Designing a minibinder for a bacterial PIN domain-containing protein

Target sequence: MALQEEMTEKIFFDTSAIYTYINRKDPDHRRIKNIVAPFRGKFVITNYIFDEIITLVSARLGHETALYVGSILRNSPQIENIWVTQNDEAEAWKLFVERKDKEYSFTDCTSFVVMRRIGIKKSLALDGHFRQEGFEG

Starting binder sequence: MTKEELIKKIEKILKKEKFKVSREDVVDFVDTLLLSLDWIKENQGIPVKFDVVVIFQELSDKEKKKLYKFFDKNFEKLIELAKEVRKQ

Computed backbone of the complex, before any changes:
């Protein structure tokens, strides 16, 4: 008797990786593109990641680019948008306080809490923070 | 049709619409399009759409608005052209 449902691979898509993909001048641009372009699973972001990336794109690349990027992130069936709950924020704050020596942003902490809540182990990010917290990627 | 012929067709289309692009940008665009083609329905062209952002980010906001509208309108045509490369 098969009780399993078909599993879709999921990877958490951090602000740093989204921006690196968009910014062709970044030395890691080609590497990130080569991961993202053939990926057949779901990319996961949170509303905190959405806020961070749209604000950054608007500041660096302009309003029209931010509108276009935002439309992609909001409307694609390959992008799973997860809401950071009030409980997630409370847990993220505890983590932020506990990890003084790790230099995590609060957004990082919300990402880690959401990833644990929904069972995602893989991340796509440019800094070492996700690996430091024990995630793959 | 060959990959080189597709590159030249895309260059011609973009030049006709008066968008300034380098050949290298068009090659990158075509590579992304071909790479993602087999599952384009599932991802609705996200890699290709992000490449539009990457390749054309030096345009003014006015030109970007025009460009994004053009690509949205013509996305299916570009996919059909790319499929002709894969038939080989």
């Amino acid at each position: 008797m098969a009780l399993q449902e078909e599993m879709t691979e999921k990877i958490f898509f951090d602000t740093s990786a989204i921006y690196t993909y968009i910014n062709r001048k970044d030395p890691d641009h080609r590497r990130i593109k080569n991961i993202v372009a053939p990926f057949r699973g779901k990319f996961v972001i949170t509303n905190y990641i959405f806020d961070e990336i749209i604000t950054l794109v608007s500041a660096r690349l302009g309003h029209e680019t931010a509108l276009y990027v935002g439309s992609i992130l909001r409307n694609s069936p390959q992008i799973e948008n997860i809401w950071v709950t009030q409980n997630d924020e409370a847990e993220a704050w505890k983590l932020f306080v506990e990890r003084k020596d790790k230099e995590y942003s609060f957004t990082d902490c919300t990402s880690f809490v959401v990833m644990r809540r929904i069972g995602i182990k893989k991340s796509l990010a440019l800094d070492g923070h996700f690996r430091q917290e024990g995630f793959e990627g | 049709m060959t990959k080189e012929e597709l590159i030249k067709k895309i260059e011609k289309i973009l030049k006709k619409e008066k968008f300034k692009v380098s050949r290298e940008d068009v090659v990158d665009f075509v590579d992304t399009l071909l790479l993602s083609l087999d599952w384009i329905k599932e991802n609705q062209g996200i890699p290709v759409k992000f490449d539009v952002v990457v390749i054309f980010q030096e345009l003014s906001d006015k030109e970007k608005k025009k460009l994004y509208k053009f690509f949205d309108k013509n996305f299916e045509k570009l996919i059909e052209l790319a499929k002709e490369v894969r038939k080989q």

All structures and effects here are computed, not measured, and each effect comes from comparing predicted interfaces.

1. What does the loop replacement W39Y do to the starting binder, our first parent? Prediction: computed binding is about the same. Trp39 rests against the target's Pro38, Phe39, Arg40 and Gln78. The smaller tyrosine keeps Pro38 and makes a backbone hydrogen bond with Arg40, which may offset the lost surface. The parent stays.

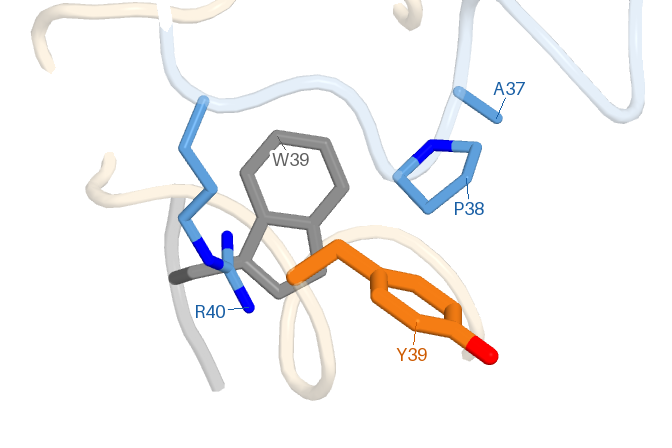
W39Y near the target's Ala37, Pro38 and Arg40, with the old binder laid onto the new pose, the old side chain gray, the new one orange and target residues blue. In every panel, a dashed line is a polar contact in that particular model; a bond that most other predictions lack is treated as absent in the text.

2. How do Y68I and D72E, both in helix 4, affect the design? Prediction: affinity is far lower, and the binder cannot be placed reliably. The parent's Tyr68 lies against the target's Glu64, Thr65 and Tyr68 and hydrogen-bonds to Thr65, while its Asp72 only grazes the target's Tyr68. Losing the ring and hydroxyl could be costly, but the two effects cannot be separated. Neither replacement is kept.

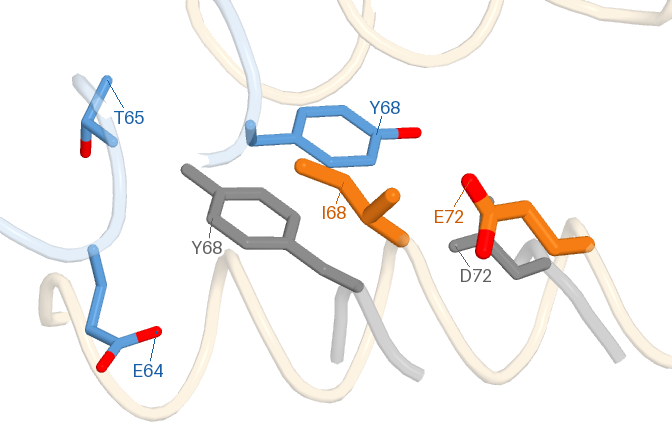
Y68I and D72E, laid onto the parent's pose, with the target's Glu64, Thr65 and Tyr68.

3. What follows from V53A in helix 3? Prediction: the design is expected to bind more weakly. Val53 touches the target's Tyr68 and Val69, whereas alanine reaches only Tyr68. A lone methyl group probably fills this hydrophobic spot too poorly, so valine stays.

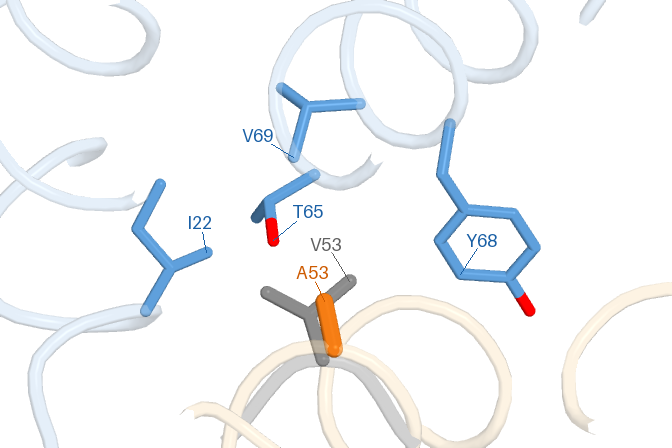
V53A with the target's Ile22, Thr65, Tyr68 and Val69.

4. What happens with D38E in a loop and Y68E in helix 4? Prediction: computed binding goes down, and the binder's position is uncertain. Its Asp38 had only brushed the target's Arg40. Glutamate at 68 removes the aromatic ring and could bring a negative charge near the target's Glu64, although D38E may share the blame. The parent is retained.

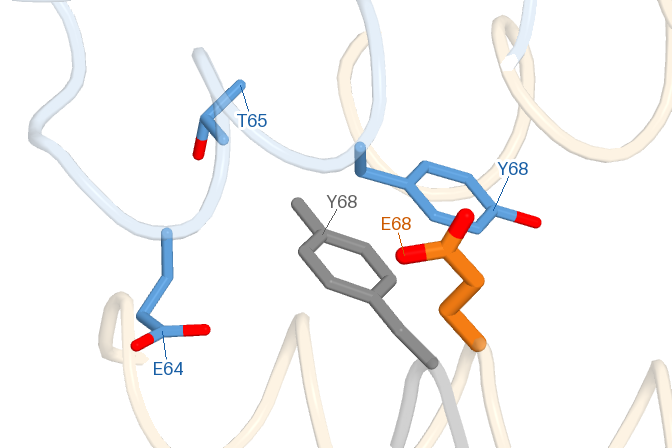
Y68E, laid onto the parent's pose, with the target's Glu64, Thr65 and Tyr68.

5. How does the binder respond to T32E in helix 2 and D61Y in helix 4? Prediction: it is expected to bind much more weakly, with no dependable pose. The parent's Thr32 hydrogen-bonds to the target's Lys33, and its Asp61 sits against the target's Glu64. Glutamate might seem a natural partner for lysine, but both new side chains are larger and either may fit badly. Both are dropped.

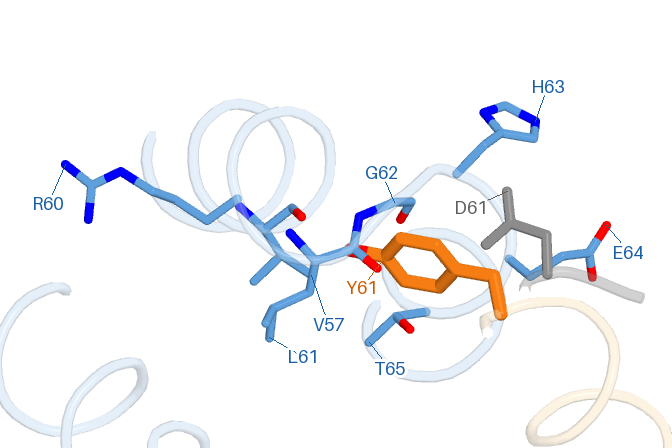
D61Y, laid onto the parent's pose, with target residues including Leu61, His63, Glu64 and Thr65.

6. What is the effect of E42D in a loop? Prediction: affinity is essentially unchanged. Glu42 just skims the target's Pro77, and the shorter aspartate makes no lasting contact, so there is apparently little to lose. The parent stays.

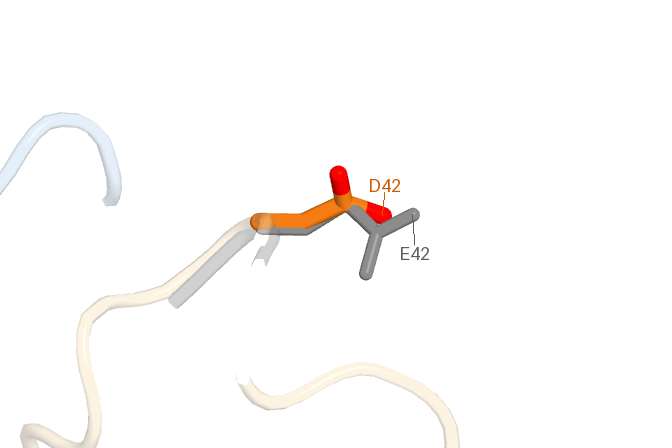
E42D, with no target residue close enough to be drawn.

7. What does Q57H, in the loop after helix 3, do? Prediction: computed binding goes down. Gln57 hydrogen-bonds to the backbone of the target's Ile22, while histidine leans on the target's Leu61 instead. The flexible amide seems to reach a partner that the stiffer ring misses. Glutamine is retained.

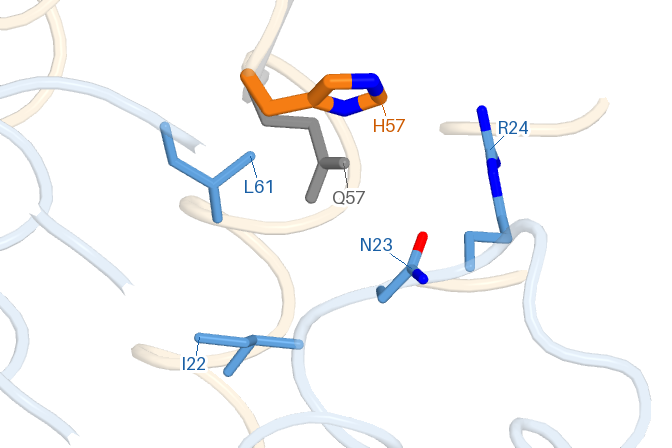
Q57H with the target's Ile22, Asn23, Arg24 and Leu61.

8. How do V53I in helix 3 and Y68W in helix 4 fare? Prediction: affinity is lower. Ile53 keeps the target's Tyr68 but loses Val69. Trp68 meets the target's Tyr68 and Ile72, giving up Glu64 and the hydrogen bond to Thr65. The binder's Lys64 also loses its bond to the backbone of the target's Leu61. The added bulk may shift these helices, and neither replacement is kept.

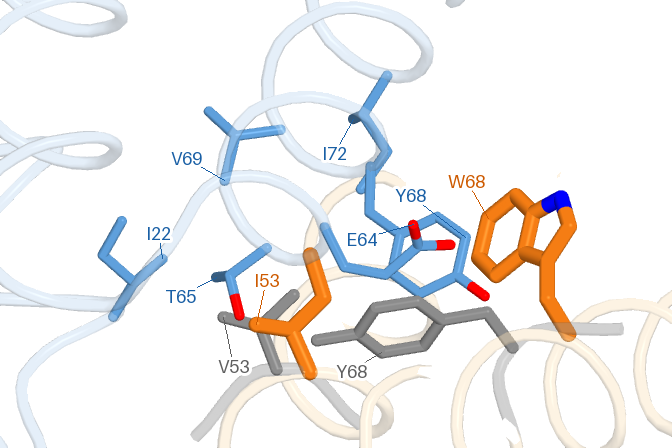
V53I and Y68W with the target's Ile22, Glu64, Thr65, Tyr68, Val69 and Ile72.

9. What comes of T32L in helix 2 and Q44F in a loop? Prediction: computed binding falls sharply, leaving the pose in doubt. Leucine cannot reproduce Thr32's hydrogen bond to the target's Lys33, and phenylalanine puts a bulky ring where Gln44 met the target's Pro77. Either could be responsible, and the parent stays.

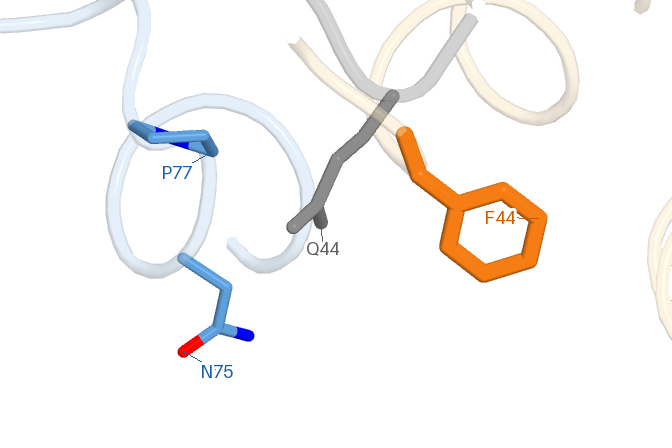
Q44F, laid onto the parent's pose, with the target's Asn75 and Pro77.

10. What happens with D38A in a loop and D61N in helix 4? Prediction: affinity is far lower, and no trustworthy pose emerges. Each replacement removes a negative charge from the binder, one near the target's Arg40 and one beside its Glu64. These modest contacts do not explain so large a loss. Both aspartates remain.

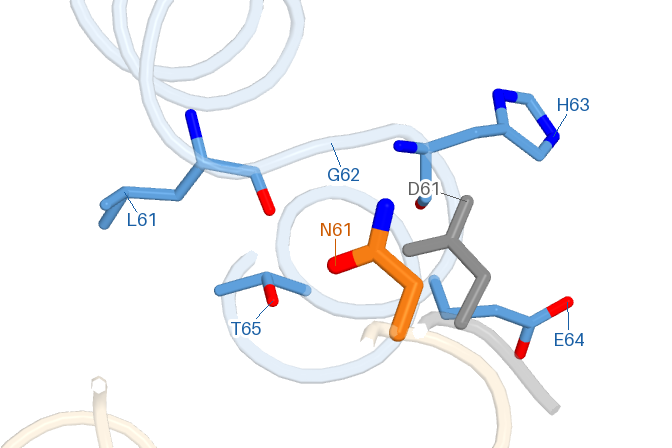
D61N, laid onto the parent's pose, with the target's Leu61, Gly62, His63, Glu64 and Thr65.

11. How does I55M in helix 3 affect the design? Prediction: it is expected to bind more tightly. Ile55 hardly reaches the target's Arg24, but now both Met55 and Val54 make backbone hydrogen bonds with it. Elsewhere, the binder's Phe50 gains the target's Phe13 and its Asn43 bonds to Ser76, while a few contacts lapse, including Val53's with Val69. Unbranched methionine may let the helix settle differently. This design becomes the parent.

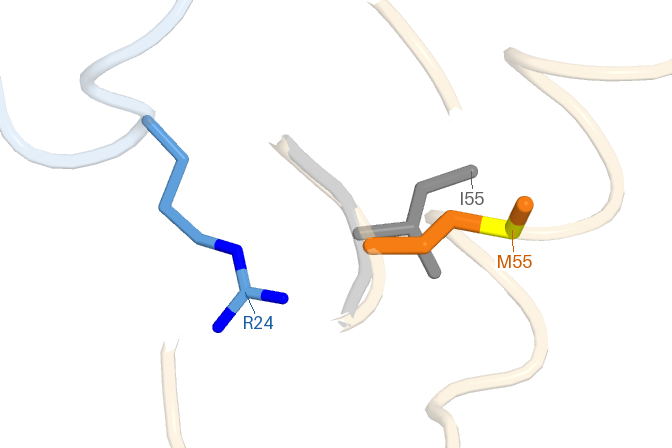
I55M with the target's Arg24.

12. What do L35A in helix 2 and F56M in helix 3 do? Prediction: computed binding holds roughly level. Leu35 covers the target's Ala37 and Pro38, which alanine scarcely reaches. Phe56 only grazed the target's Arg24, whereas methionine lies against the target's Tyr68. Loss and gain may cancel, and the parent is unchanged.

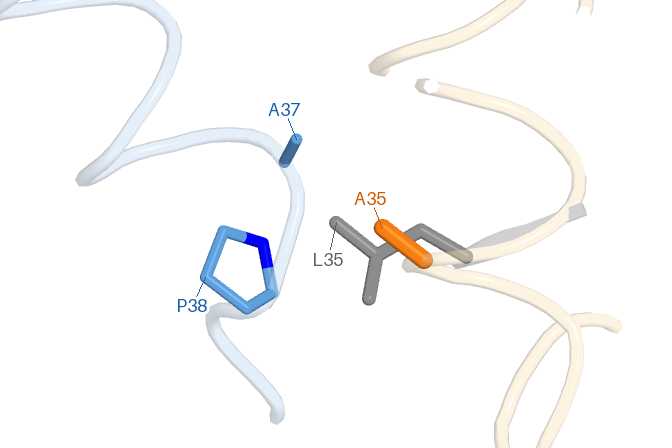
L35A with the target's Ala37 and Pro38.

13. What follows from Q57E in a loop and D61S in helix 4? Prediction: affinity is lower. Glu57 loses the hydrogen bond to the backbone of the target's Ile22 and most contact with Leu61, while Ser61 draws back from the target's Glu64. A charged glutamate cannot donate a hydrogen bond as glutamine does. That echoes design 7, though serine may contribute too. Neither is kept.

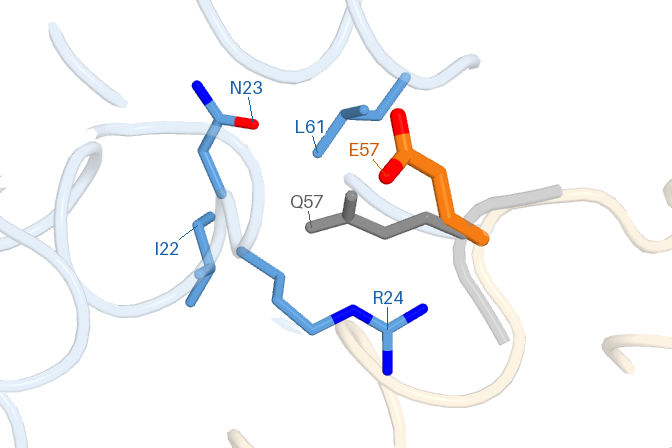
Q57E with the target's Ile22, Asn23, Arg24 and Leu61.

14. What is the effect of F50N in helix 3? Prediction: the design is expected to bind far more weakly, and its placement is unreliable. Phe50 nestles among the target's Phe13, Tyr21, Ile22 and Ile72. A small polar amide would leave this hydrophobic pocket underfilled, which suggests that the ring is an anchor. Phenylalanine stays.

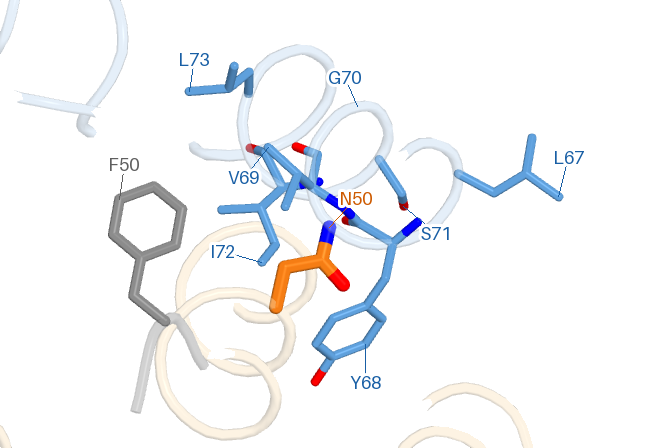
F50N, laid onto the parent's pose, with target residues including Tyr68, Val69, Ile72 and Leu73.

15. How do W39Y in a loop and I46W in helix 3 fare together? Prediction: computed binding goes up. Ile46 touched the target's Ile72, Ser76, Gln78 and Ile79. Trp46 also reaches Phe13, Val36 and Phe43, and hydrogen-bonds to Gln78. Tyr39 keeps the target's Arg40, bonds to its backbone and adds Gln78, while the binder's Asp38 gains a salt bridge to Arg40. W39Y alone was neutral on an earlier parent, so tryptophan filling a hydrophobic hollow is the likelier cause, though it is not tested alone. Both are carried forward.

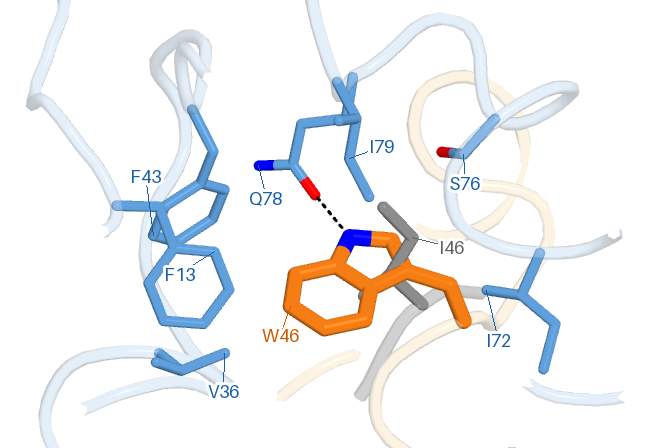
I46W with the target's Phe13, Val36, Phe43, Ile72, Ser76, Gln78 and Ile79.

16. What does the loop replacement N43S do? Prediction: affinity is higher. Serine keeps Asn43's backbone hydrogen bond with the target's Ser76 but gives up contact with Gln78. The binder's Glu42 now pairs backbone to backbone with Gln78, and its Leu35 makes a backbone bond with Arg40, although Asp38's salt bridge lapses. A smaller side chain may let the loop lie closer. This is the new parent.

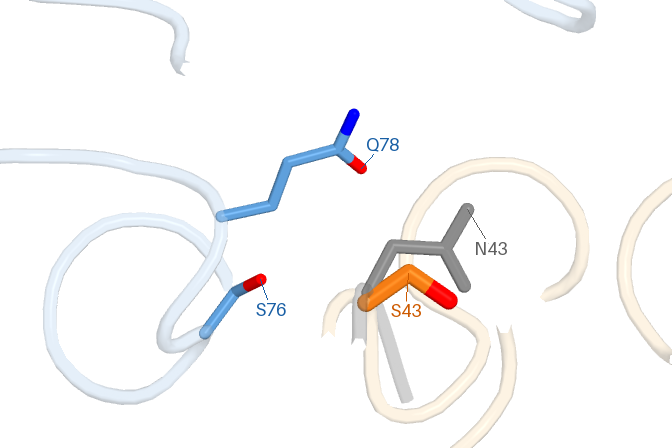
N43S with the target's Ser76 and Gln78.

17. What comes of D51L in helix 3 and E58D in the following loop? Prediction: the design is expected to bind more tightly. Asp51 had a hydrogen bond to the target's Tyr21 and a salt bridge to Lys33. Leucine rests against both, plausibly using the tyrosine ring and the lysine's hydrocarbon stem as a nonpolar surface. The binder's Asp38 also regains its salt bridge to Arg40. Position 58 has no stable target contact either way, but an indirect effect cannot be excluded. Both replacements join the parent.

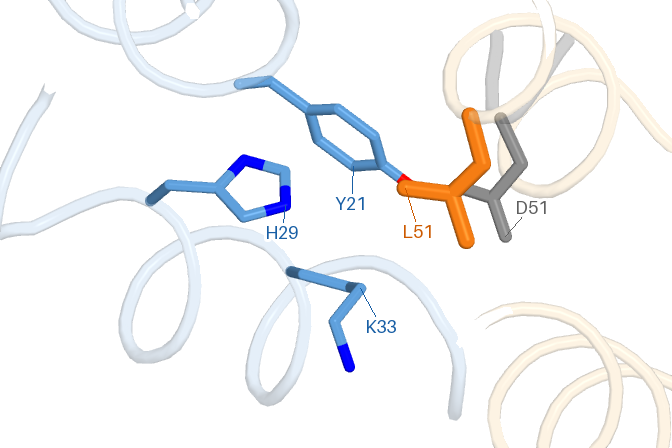
D51L with the target's Tyr21, His29 and Lys33.

18. How does the binder respond to L35H in helix 2 and E42W in a loop? Prediction: computed binding goes down steeply. His35 retains only a trace of leucine's contact with the target's Ala37, and Trp42 loses the backbone pairing with Gln78. The binder's Asp28 and Thr32 also let go of the target's Arg30 and Lys33, suggesting that helix 2 is displaced. Neither replacement is kept.

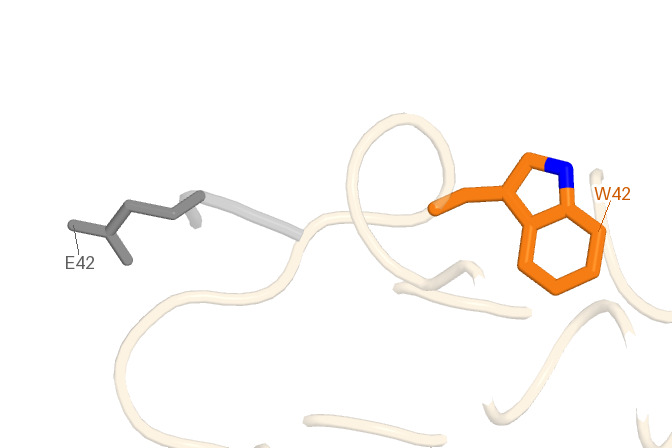
E42W, with the old binder laid onto the new pose and no target residue close enough to be drawn.

The best overall is design 17, which carries W39Y, N43S, I46W, D51L, I55M and E58D. Its interface is modelled with confidence, and its predicted affinity is far higher than the starting binder's.

Final binder sequence: MTKEELIKKIEKILKKEKFKVSREDVVDFVDTLLLSLDYIKESQGWPVKFLVVVMFQDLSDKEKKKLYKFFDKNFEKLIELAKEVRKQ

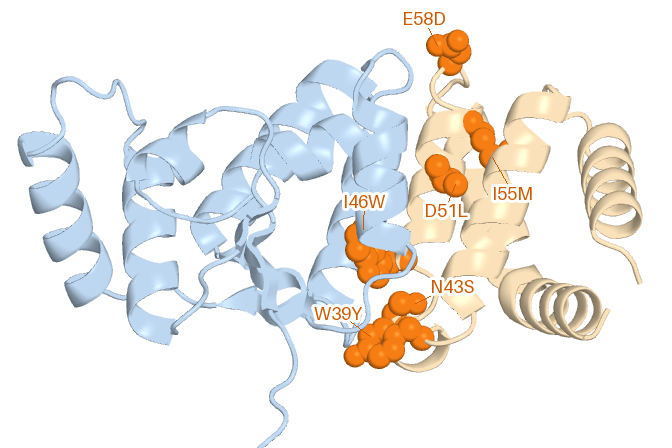
The final complex, with the target pale blue, the binder pale orange and side chains that differ from the start as orange spheres.

For this target, the predictions favor a hydrophobic center on binder helix 3. Trp46 and Phe50 supply large aromatic rings for the surface formed by the target's Phe13, Tyr21, Ile22, Val36, Phe43, Val69 and Ile72. Around them, the favored residues are leucine at 51, valine at 53 and methionine at 55, though Met55 has no direct contact in the final model and may act indirectly.

At the edges, the predictions favor polar partners. The binder's Asp25, Asp28 and Asp38 form salt bridges with the target's Arg24, Arg30 and Arg40, respectively. Its Thr32 hydrogen-bonds to Lys33, its Gln57 to the backbone of Ile22, and its Tyr68 to Thr65. A small serine at 43 suits the loop beside the target's Ser76 and Gln78.

The predictions most clearly disfavor a small polar residue at binder position 50, alanine at 53 and histidine at 57. They also argue against replacing the binder's Thr32, Asp61 or Tyr68, or putting a bulky ring at 42, although that evidence comes only from paired replacements.